User: A tryptophan sits on a strand in the binding site of my target, a WYL domain-containing protein from Bacillota.

Target: MALMEDERLILRWLSQYGPLRWPQIRGLLHYRPQRSVNRLVQNMKHARRIATIEDGEYLAIDQYCEPKQRMITAVWVLLQFIEQINPEAHWQADAPAQVSFLKDKTAYEIVVLYEDEDHLVRLLQPQEDTKYILVVPNMEFANKLILPDAPCLFATVDQTECEAPKITFYSS

Starting minibinder: GNGPLSAEELERFVSNFDQDPEEDRLWAELLAEVAEMASAGDKKRAWQVFLALRREVRAERARRQ

The two are predicted to dock like this:
Amino acid sequence: MALMEDERLILRWLSQYGPLRWPQIRGLLHYRPQRSVNRLVQNMKHARRIATIEDGEYLAIDQYCEPKQRMITAVWVLLQFIEQINPEAHWQADAPAQVSFLKDKTAYEIVVLYEDEDHLVRLLQPQEDTKYILVVPNMEFANKLILPDAPCLFATVDQTECEAPKITFYSS
Amino acid sequence: GNGPLSAEELERFVSNFDQDPEEDRLWAELLAEVAEMASAGDKKRAWQVFLALRREVRAERARRQ
């Protein structure tokens, strides 16, 4: 099977972000018809260009990958903006951030924080024209943070009965 | 802080009102290079190119005005 541009993008994203849920791949290729993305992914699986793991829960570059829940959460947040950016203008960030993306010539960094990780905010090194989206376990935690010297939003990610979680944004 | 942001409030945070057609043209030329570097996993270089070129584009715009 010949490598296609969309196929190269899927391989790039799975290599950088690790295993992703099918709805996340679907969202990253939002500009393609669903049937085309379904067919592409099925062809890639049949050709063993990608694998499924955990009973089909994730798509992965190979069967040995471990899902990175912090990154999976960050990609859900990225997806809230994906239709407003160049679909290729995102990539794995440097720790402690997970995902960087460009929107309207501004750099955004998505940082996922768990309980007891408020100290990670001090490791951020804001660049000129960088904004942060800080994913927090709850707003009580968020209100205690000492923020970087850059514009910030907070986000919470809540499981739903649907495949995609509910993302809620708050001002800082 | 206030409660959850509305879609309009979120859009205001993520909007860039500093639009310049000449800057936009230069950015269009760079997008492929930035995506290529990110695709290759060279994200630090992609950042350096992005920031350097943004600085140069803004300096050029200031010089023209």
């Amino acid at each position: 099977m010949a490598l296609m541009e969309d196929e190269r993008l899927i391989l790039r994203w799975l290599s950088q972000y690790g295993p992703l849920r099918w709805p996340q791949i679907r969202g990253l290729l939002h500009y393609r018809p669903q049937r085309s993305v379904n067919r592409l992914v099925q062809n890639m699986k049949h050709a063993r260009r990608i694998a499924t793991i955990e009973d089909g829960e994730y798509l992965a570059i190979d069967q040995y990958c471990e899902p990175k829940q912090r990154m999976i959460t960050a990609v859900w947040v990225l997806l809230q903006f994906i239709e407003q950016i160049n679909p290729e203008a995102h990539w794995q960030a440097d720790a402690p951030a997970q995902v960087s993306f460009l929107k309207d010539k501004t750099a955004y960094e998505i940082v996922v924080l768990y309980e007891d990780e408020d100290h990670l905010v001090r490791l951020l090194q804001p660049q000129e024209d960088t904004k942060y989206i800080l994913v927090v376990p709850n707003m009580e935690f968020a209100n205690k943070l000492i923020l970087p010297d850059a514009p910030c939003l907070f986000a919470t990610v809540d499981q739903t009965e649907c495949e995609a979680p509910k993302i809620t944004f708050y001002s800082s | 802080g206030n409660g959850p942001l509305s879609a309009e409030e979120l859009e205001r945070f993520v909007s860039n009102f500093d639009q310049d057609p000449e800057e936009d043209r230069l950015w269009a030329e760079l997008l492929a290079e930035v995506a290529e570097m990110a695709s290759a996993g060279d994200k630090k270089r992609a950042w350096q190119v992005f920031l350097a070129l943004r600085r140069e584009v803004r300096a050029e715009r200031a010089r023209r005005q």

Reply: All structures and binding effects here are computed, not measured. Changed residues are the binder's, and the partners they touch are the target's. Each candidate is built on and compared with the reference, the best design so far.

User: Binder L5 pairs backbones with target F169, and F50 touches L102 and K105. Does L5Q with F50N bind more or less avidly?

Reply: Less avidly, by prediction, with no reliable pose. Losing two hydrophobic side chains may be why.

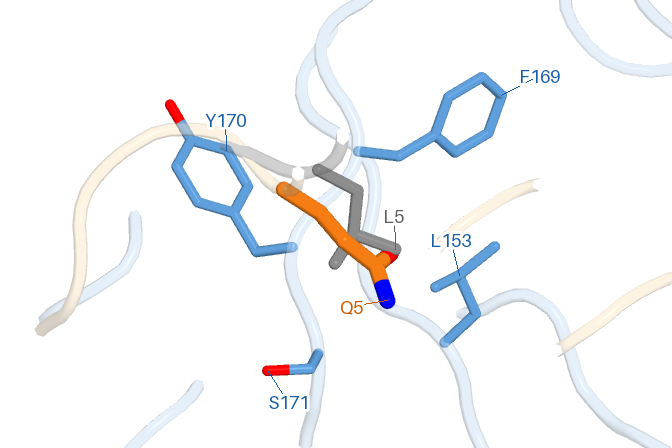
L5Q beside target F169 and Y170, with the old side chain gray, the new orange and the target blue. Dashes in these pictures mark polar contacts in a single prediction; the discussion ignores those that don't recur across predictions.

User: S15 grazes K103 and D104. What does S15K with F50W do to affinity?

Reply: Predicted affinity holds steady. K15 finds no lasting partner, while W50 keeps L102 and K105, suggesting room for a larger ring.

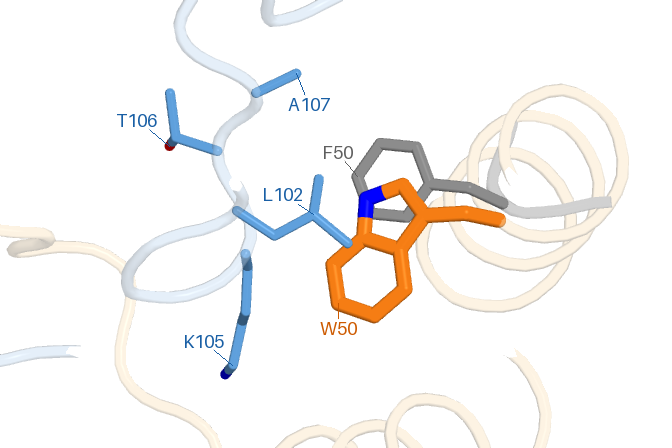
F50W beside target L102 and K105.

User: L10 rests against F81 and F169. Weaker or stronger with L10R and F50Y?

Reply: Weaker, as modelled, and the pose is uncertain. Arginine's charge may suit that aromatic patch poorly, though neither change is isolated.

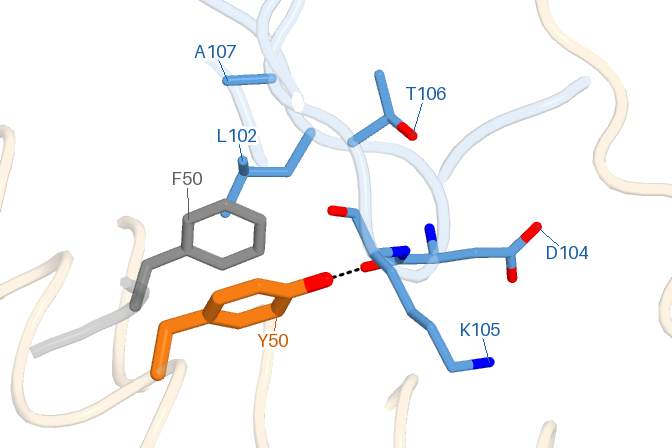
F50Y beside target L102 and K105.

User: K43 touches W91 and Q92, while R54 bonds to K105 and D129. Do K43Q and R54A make a better or worse binder?

Reply: Neither; predicted binding is comparable. Q43 keeps W91 and hydrogen-bonds to Q16. A54 loses contact, perhaps offset by a new salt bridge from binder K44 to D94.

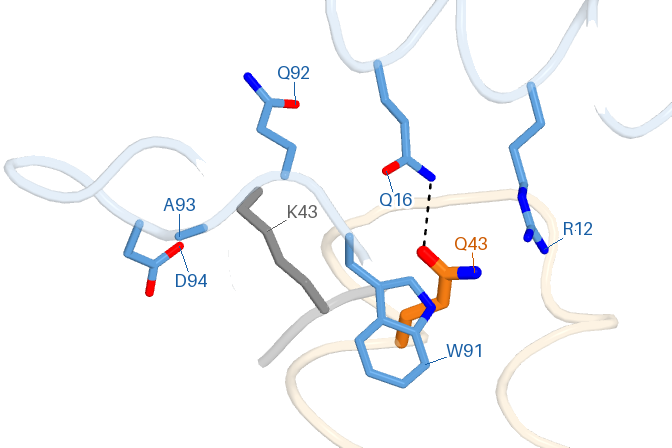
K43Q beside target Q16 and W91.

User: W27 leans on K105. True or false: W27F with K43M binds less tightly?

Reply: False; it is predicted to bind far more tightly and becomes the reference. F27 touches L102, D104 and K105, and M43 touches E88, A89, W91 and L102. Together they probably cover the hydrophobic surface around W91 and L102 better.

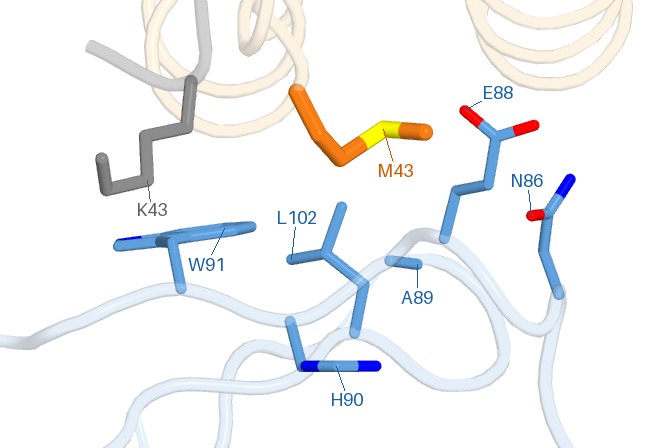
K43M beside target E88, W91 and L102, with the old binder laid onto the new pose.

User: L5 lies along F169 to S171, and F13 touches Y108, K131 and P151 to L153. Is L5V with F13Y more or less avid?

Reply: About equally avid, by prediction. V5 preserves the backbone pairing. Y13 adds hydrogen bonds to the target backbone, which may only repay the cost of burying its hydroxyl.

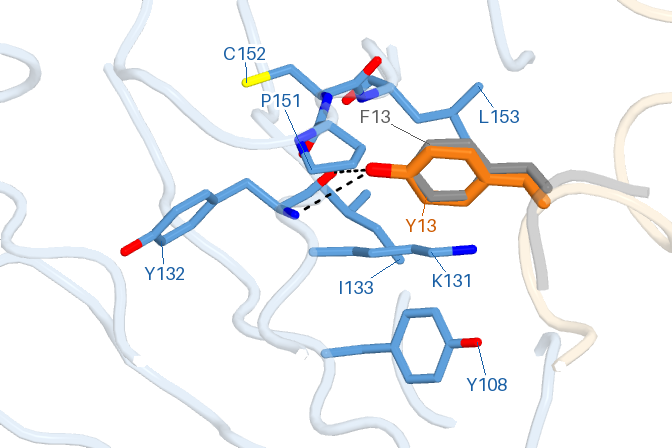
F13Y beside target Y108, K131 and L153.

User: A40 only brushes R12. What does A40F do to affinity alongside F13Y and, at the F81 patch, L10H?

Reply: It lowers predicted affinity sharply. H10 retains F81 and F169, Y13 bonds to backbone, and F40 reaches R12, Q16 and W91. Since F13Y is tolerated with L5V, polarity at 10 or bulk at 40 seems the likelier cause.

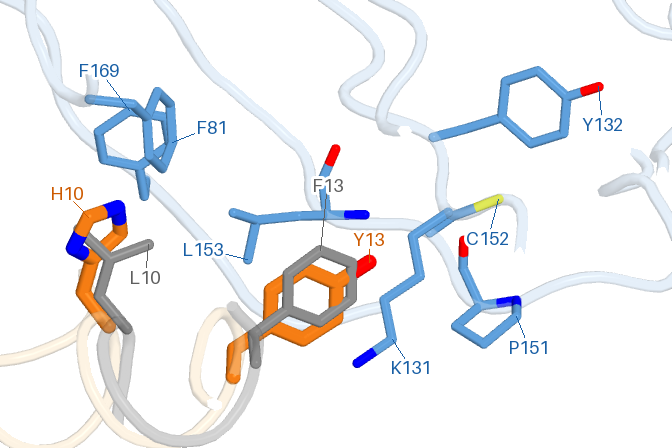
F13Y and L10H beside target F81, L153 and F169.

User: S39's backbone bonds to R12, and L51 skims E128 and D129. Weaker or stronger with S39W and L51Y?

Reply: Weaker, as computed. W39 meets R8 and R12, and Y51 meets A107, Q127 and E109. However, the pose shifts and binder F27 leaves L102, so the larger rings may displace useful packing.

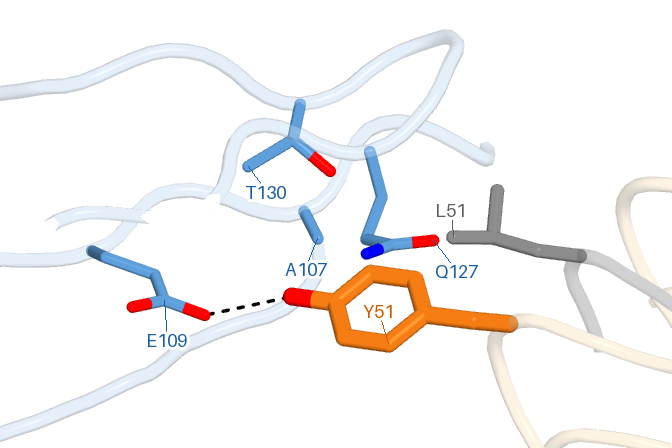
L51Y beside target A107, E109 and Q127, with the old binder laid onto the new pose.

User: W47 spans W91, L102 and K105 to A107. Better or worse with W47R and A40T?

Reply: Predicted binding is far worse. T40 hardly reaches R12. R47 hydrogen-bonds to K105 and E128 to T130, but that probably cannot replace a broad ring on a hydrophobic surface.

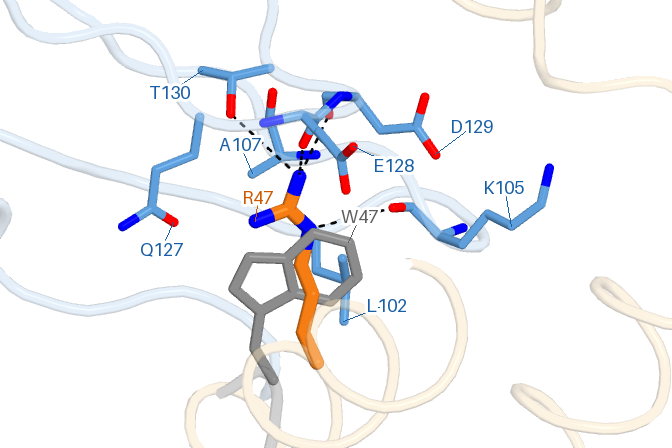
W47R beside target L102, A107 and T130.

User: K44 touches W91 and pairs with D94, while V34 has no stable partner. True or false: L5W, V34H and K44Y loosen binding?

Reply: True, and greatly, by prediction. No dependable pose emerges, so crowding near F169 and a lost salt bridge are only possibilities.

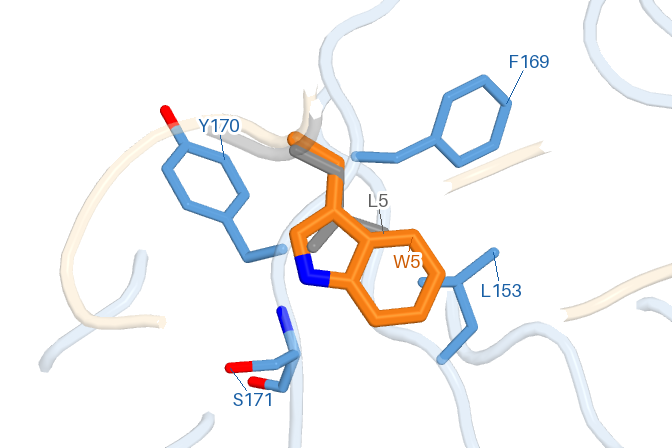
L5W beside target L153, F169 and Y170.

User: E23 grazes K105, A40 grazes R12, and R55 pairs with E128. More or less avid with E23K, A40V and R55E?

Reply: Far less avid, as modelled, without a trustworthy pose. Both charge reversals could bring repulsion, but a poor fit for valine is also possible.

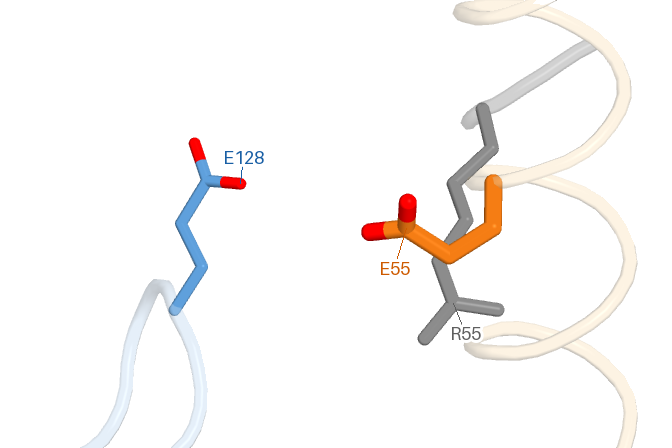
R55E beside target E128.

User: L31 scarcely reaches N86, and M37 has no regular partner. What do L31V and M37H do to affinity?

Reply: They raise predicted affinity, and this candidate becomes the reference. V31 settles against N86, while H37 makes no lasting contact. Binder D18 and A38 gain backbone hydrogen bonds to K105 and R12, so the benefit may be indirect.

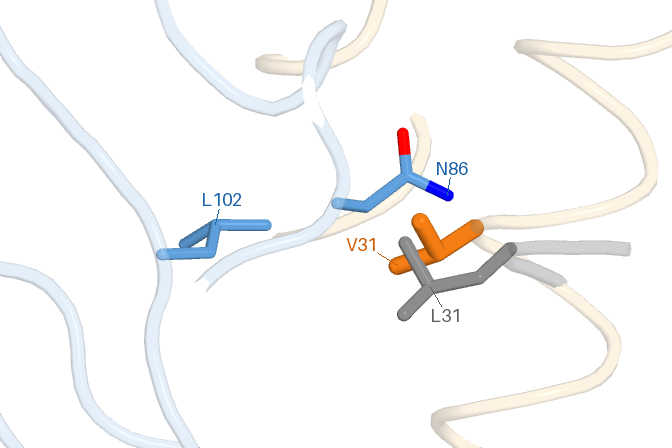
L31V beside target N86 and L102.

User: G1 brushes S171, and R55 still pairs with E128. Weaker or stronger with G1T and R55H?

Reply: Weaker, by prediction. T1 merely grazes N143, H55 loses the salt bridge, and binder W47 and L51 lose D129 and E128. Loosening along that target loop may be responsible.

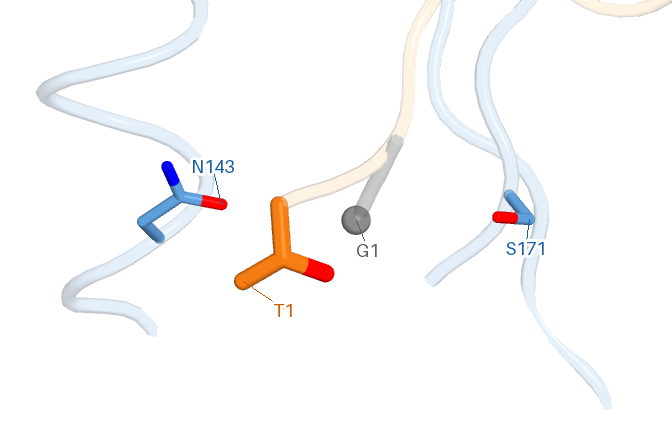
G1T beside target N143 and S171.

User: F13 sits by K131 and L153, D20 skims K105, and Q48 lacks a steady partner. Better or worse with F13W, D20H and Q48E?

Reply: A worse binder, as computed. W13 adds I133, while H20 and E48 hold nothing. Binder D18, V31 and M43 lose contacts, perhaps the price of accommodating tryptophan.

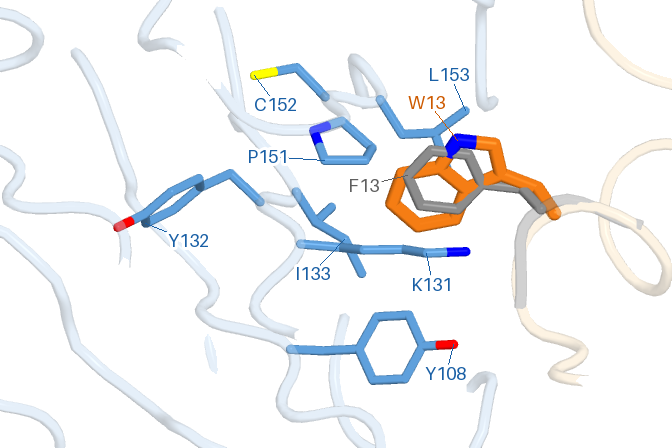
F13W beside target K131, I133 and L153.

User: V14 touches F81, K103 and Y108. True or false: V14I with F13H and R55E binds less tightly?

Reply: False; predicted binding is tighter, and all three changes enter the reference. I14 keeps the same partners and may fill the space better, while binder L30 gains L102. H13 retains only L153 and E55 faces the like charge of E128, so the contacts do not fully explain the gain.

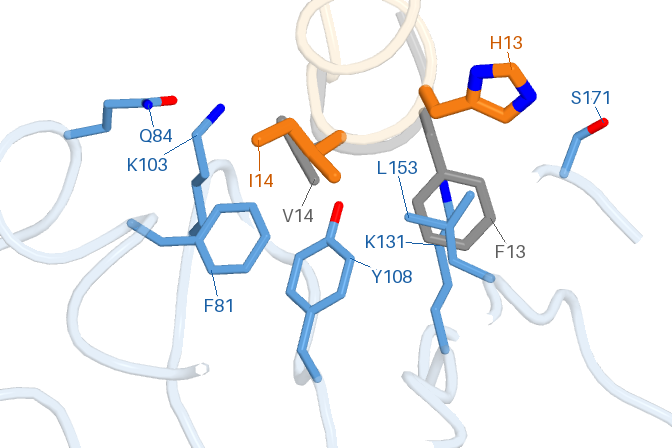
V14I and F13H beside target F81, Y108 and L153.

User: D24 forms a salt bridge with K105, and E11 has no consistent contact. More or less avid with E11Y and D24R?

Reply: Much less avid, by prediction, with no settled pose. Arginine plausibly turns attraction to K105 into repulsion, though tyrosine may contribute.

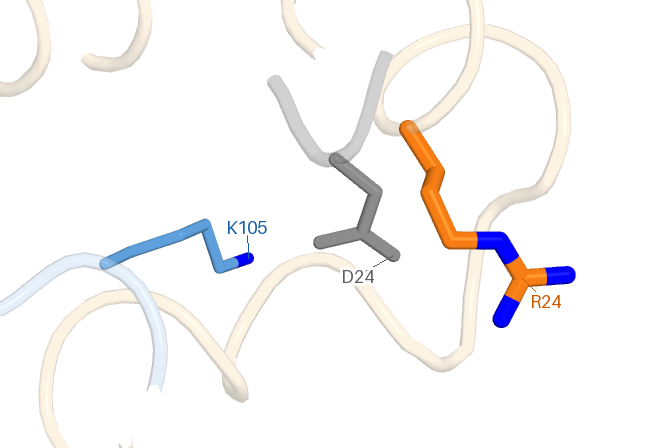
D24R beside target K105, with the candidate laid onto the earlier design's pose.

User: H13 touches L153, and I14 sits against F81, K103 and Y108. What do H13W and I14T do to affinity?

Reply: Modelled affinity falls steeply. W13 spreads across Y108, K131 and I133, and T14 adds a hydrogen bond to K103. Binder N16 and D18 lose backbone bonds to D104 and K105, which may outweigh those gains.

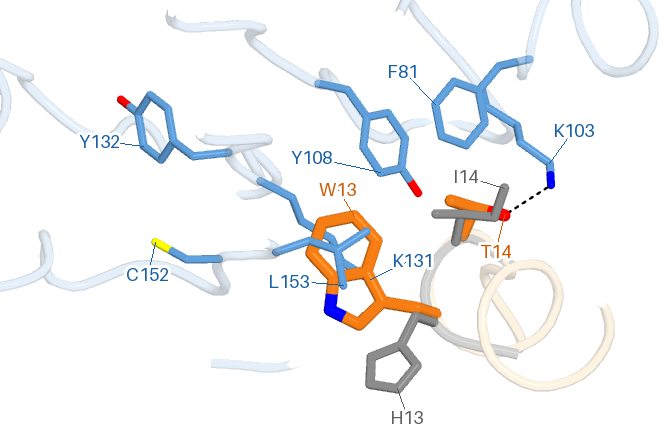
I14T and H13W beside target F81, K103 and Y108.

User: D18's backbone bonds to K105. Weaker or stronger with D18E and H13W?

Reply: Far weaker, as predicted. W13 again packs widely, but E18 loses K105 and binder L30 leaves L102. Every candidate with W13 loses ground, suggesting its bulk disturbs other contacts, although it never appears alone.

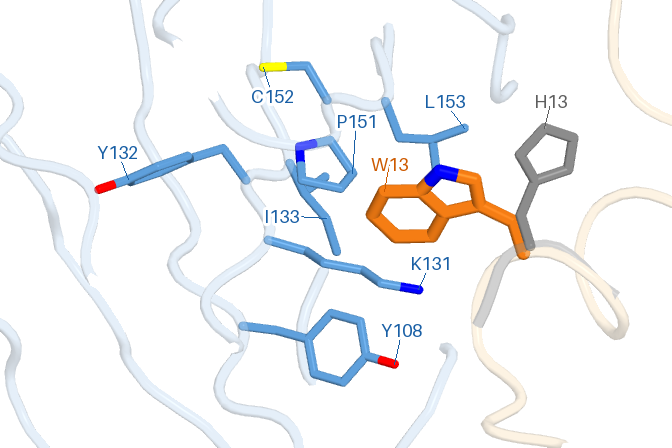
H13W beside target Y108, K131 and L153.

User: Which design is best overall?

Reply: The one carrying F13H, V14I, W27F, L31V, M37H, K43M and R55E. It is predicted to bind far better than the start, with a confidently modelled interface.

Its sequence: GNGPLSAEELERHISNFDQDPEEDRLFAELVAEVAEHASAGDMKRAWQVFLALREEVRAERARRQ

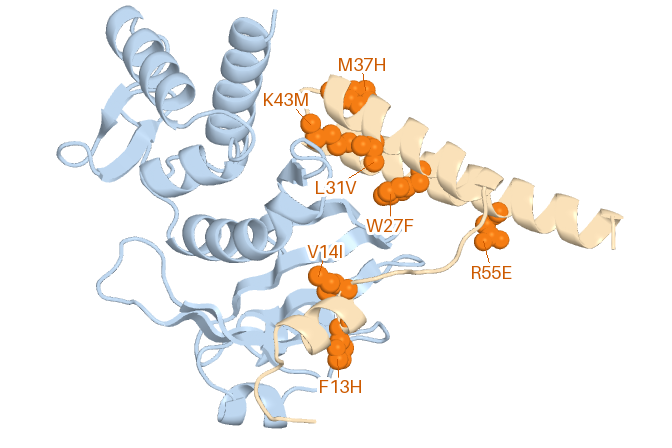
The final complex, with the target pale blue, the binder pale orange and changed side chains as orange spheres.

User: What does this target want from a binder?

Reply: The predictions favor hydrophobic cover in two areas. Binder L10 and I14 meet the aromatic patch of target F81, Y108 and F169, with leucine or valine at 5 pairing backbones alongside. Binder F27, M43 and W47 cover target W91 and L102, with phenylalanine or tryptophan at 50 nearby.

Around these, they favor an acidic binder residue at 24 facing target K105, lysine at 44 facing D94, and backbone bonds from binder N16 and D18 to D104 and K105. The salt bridge at binder 55 appears dispensable.

They disfavor polar residues at binder 10, tryptophan at 13, arginine at 24 or 47, and larger residues at 40, though each verdict rests on combined changes. Extra contacts often bring no predicted gain when existing packing is lost.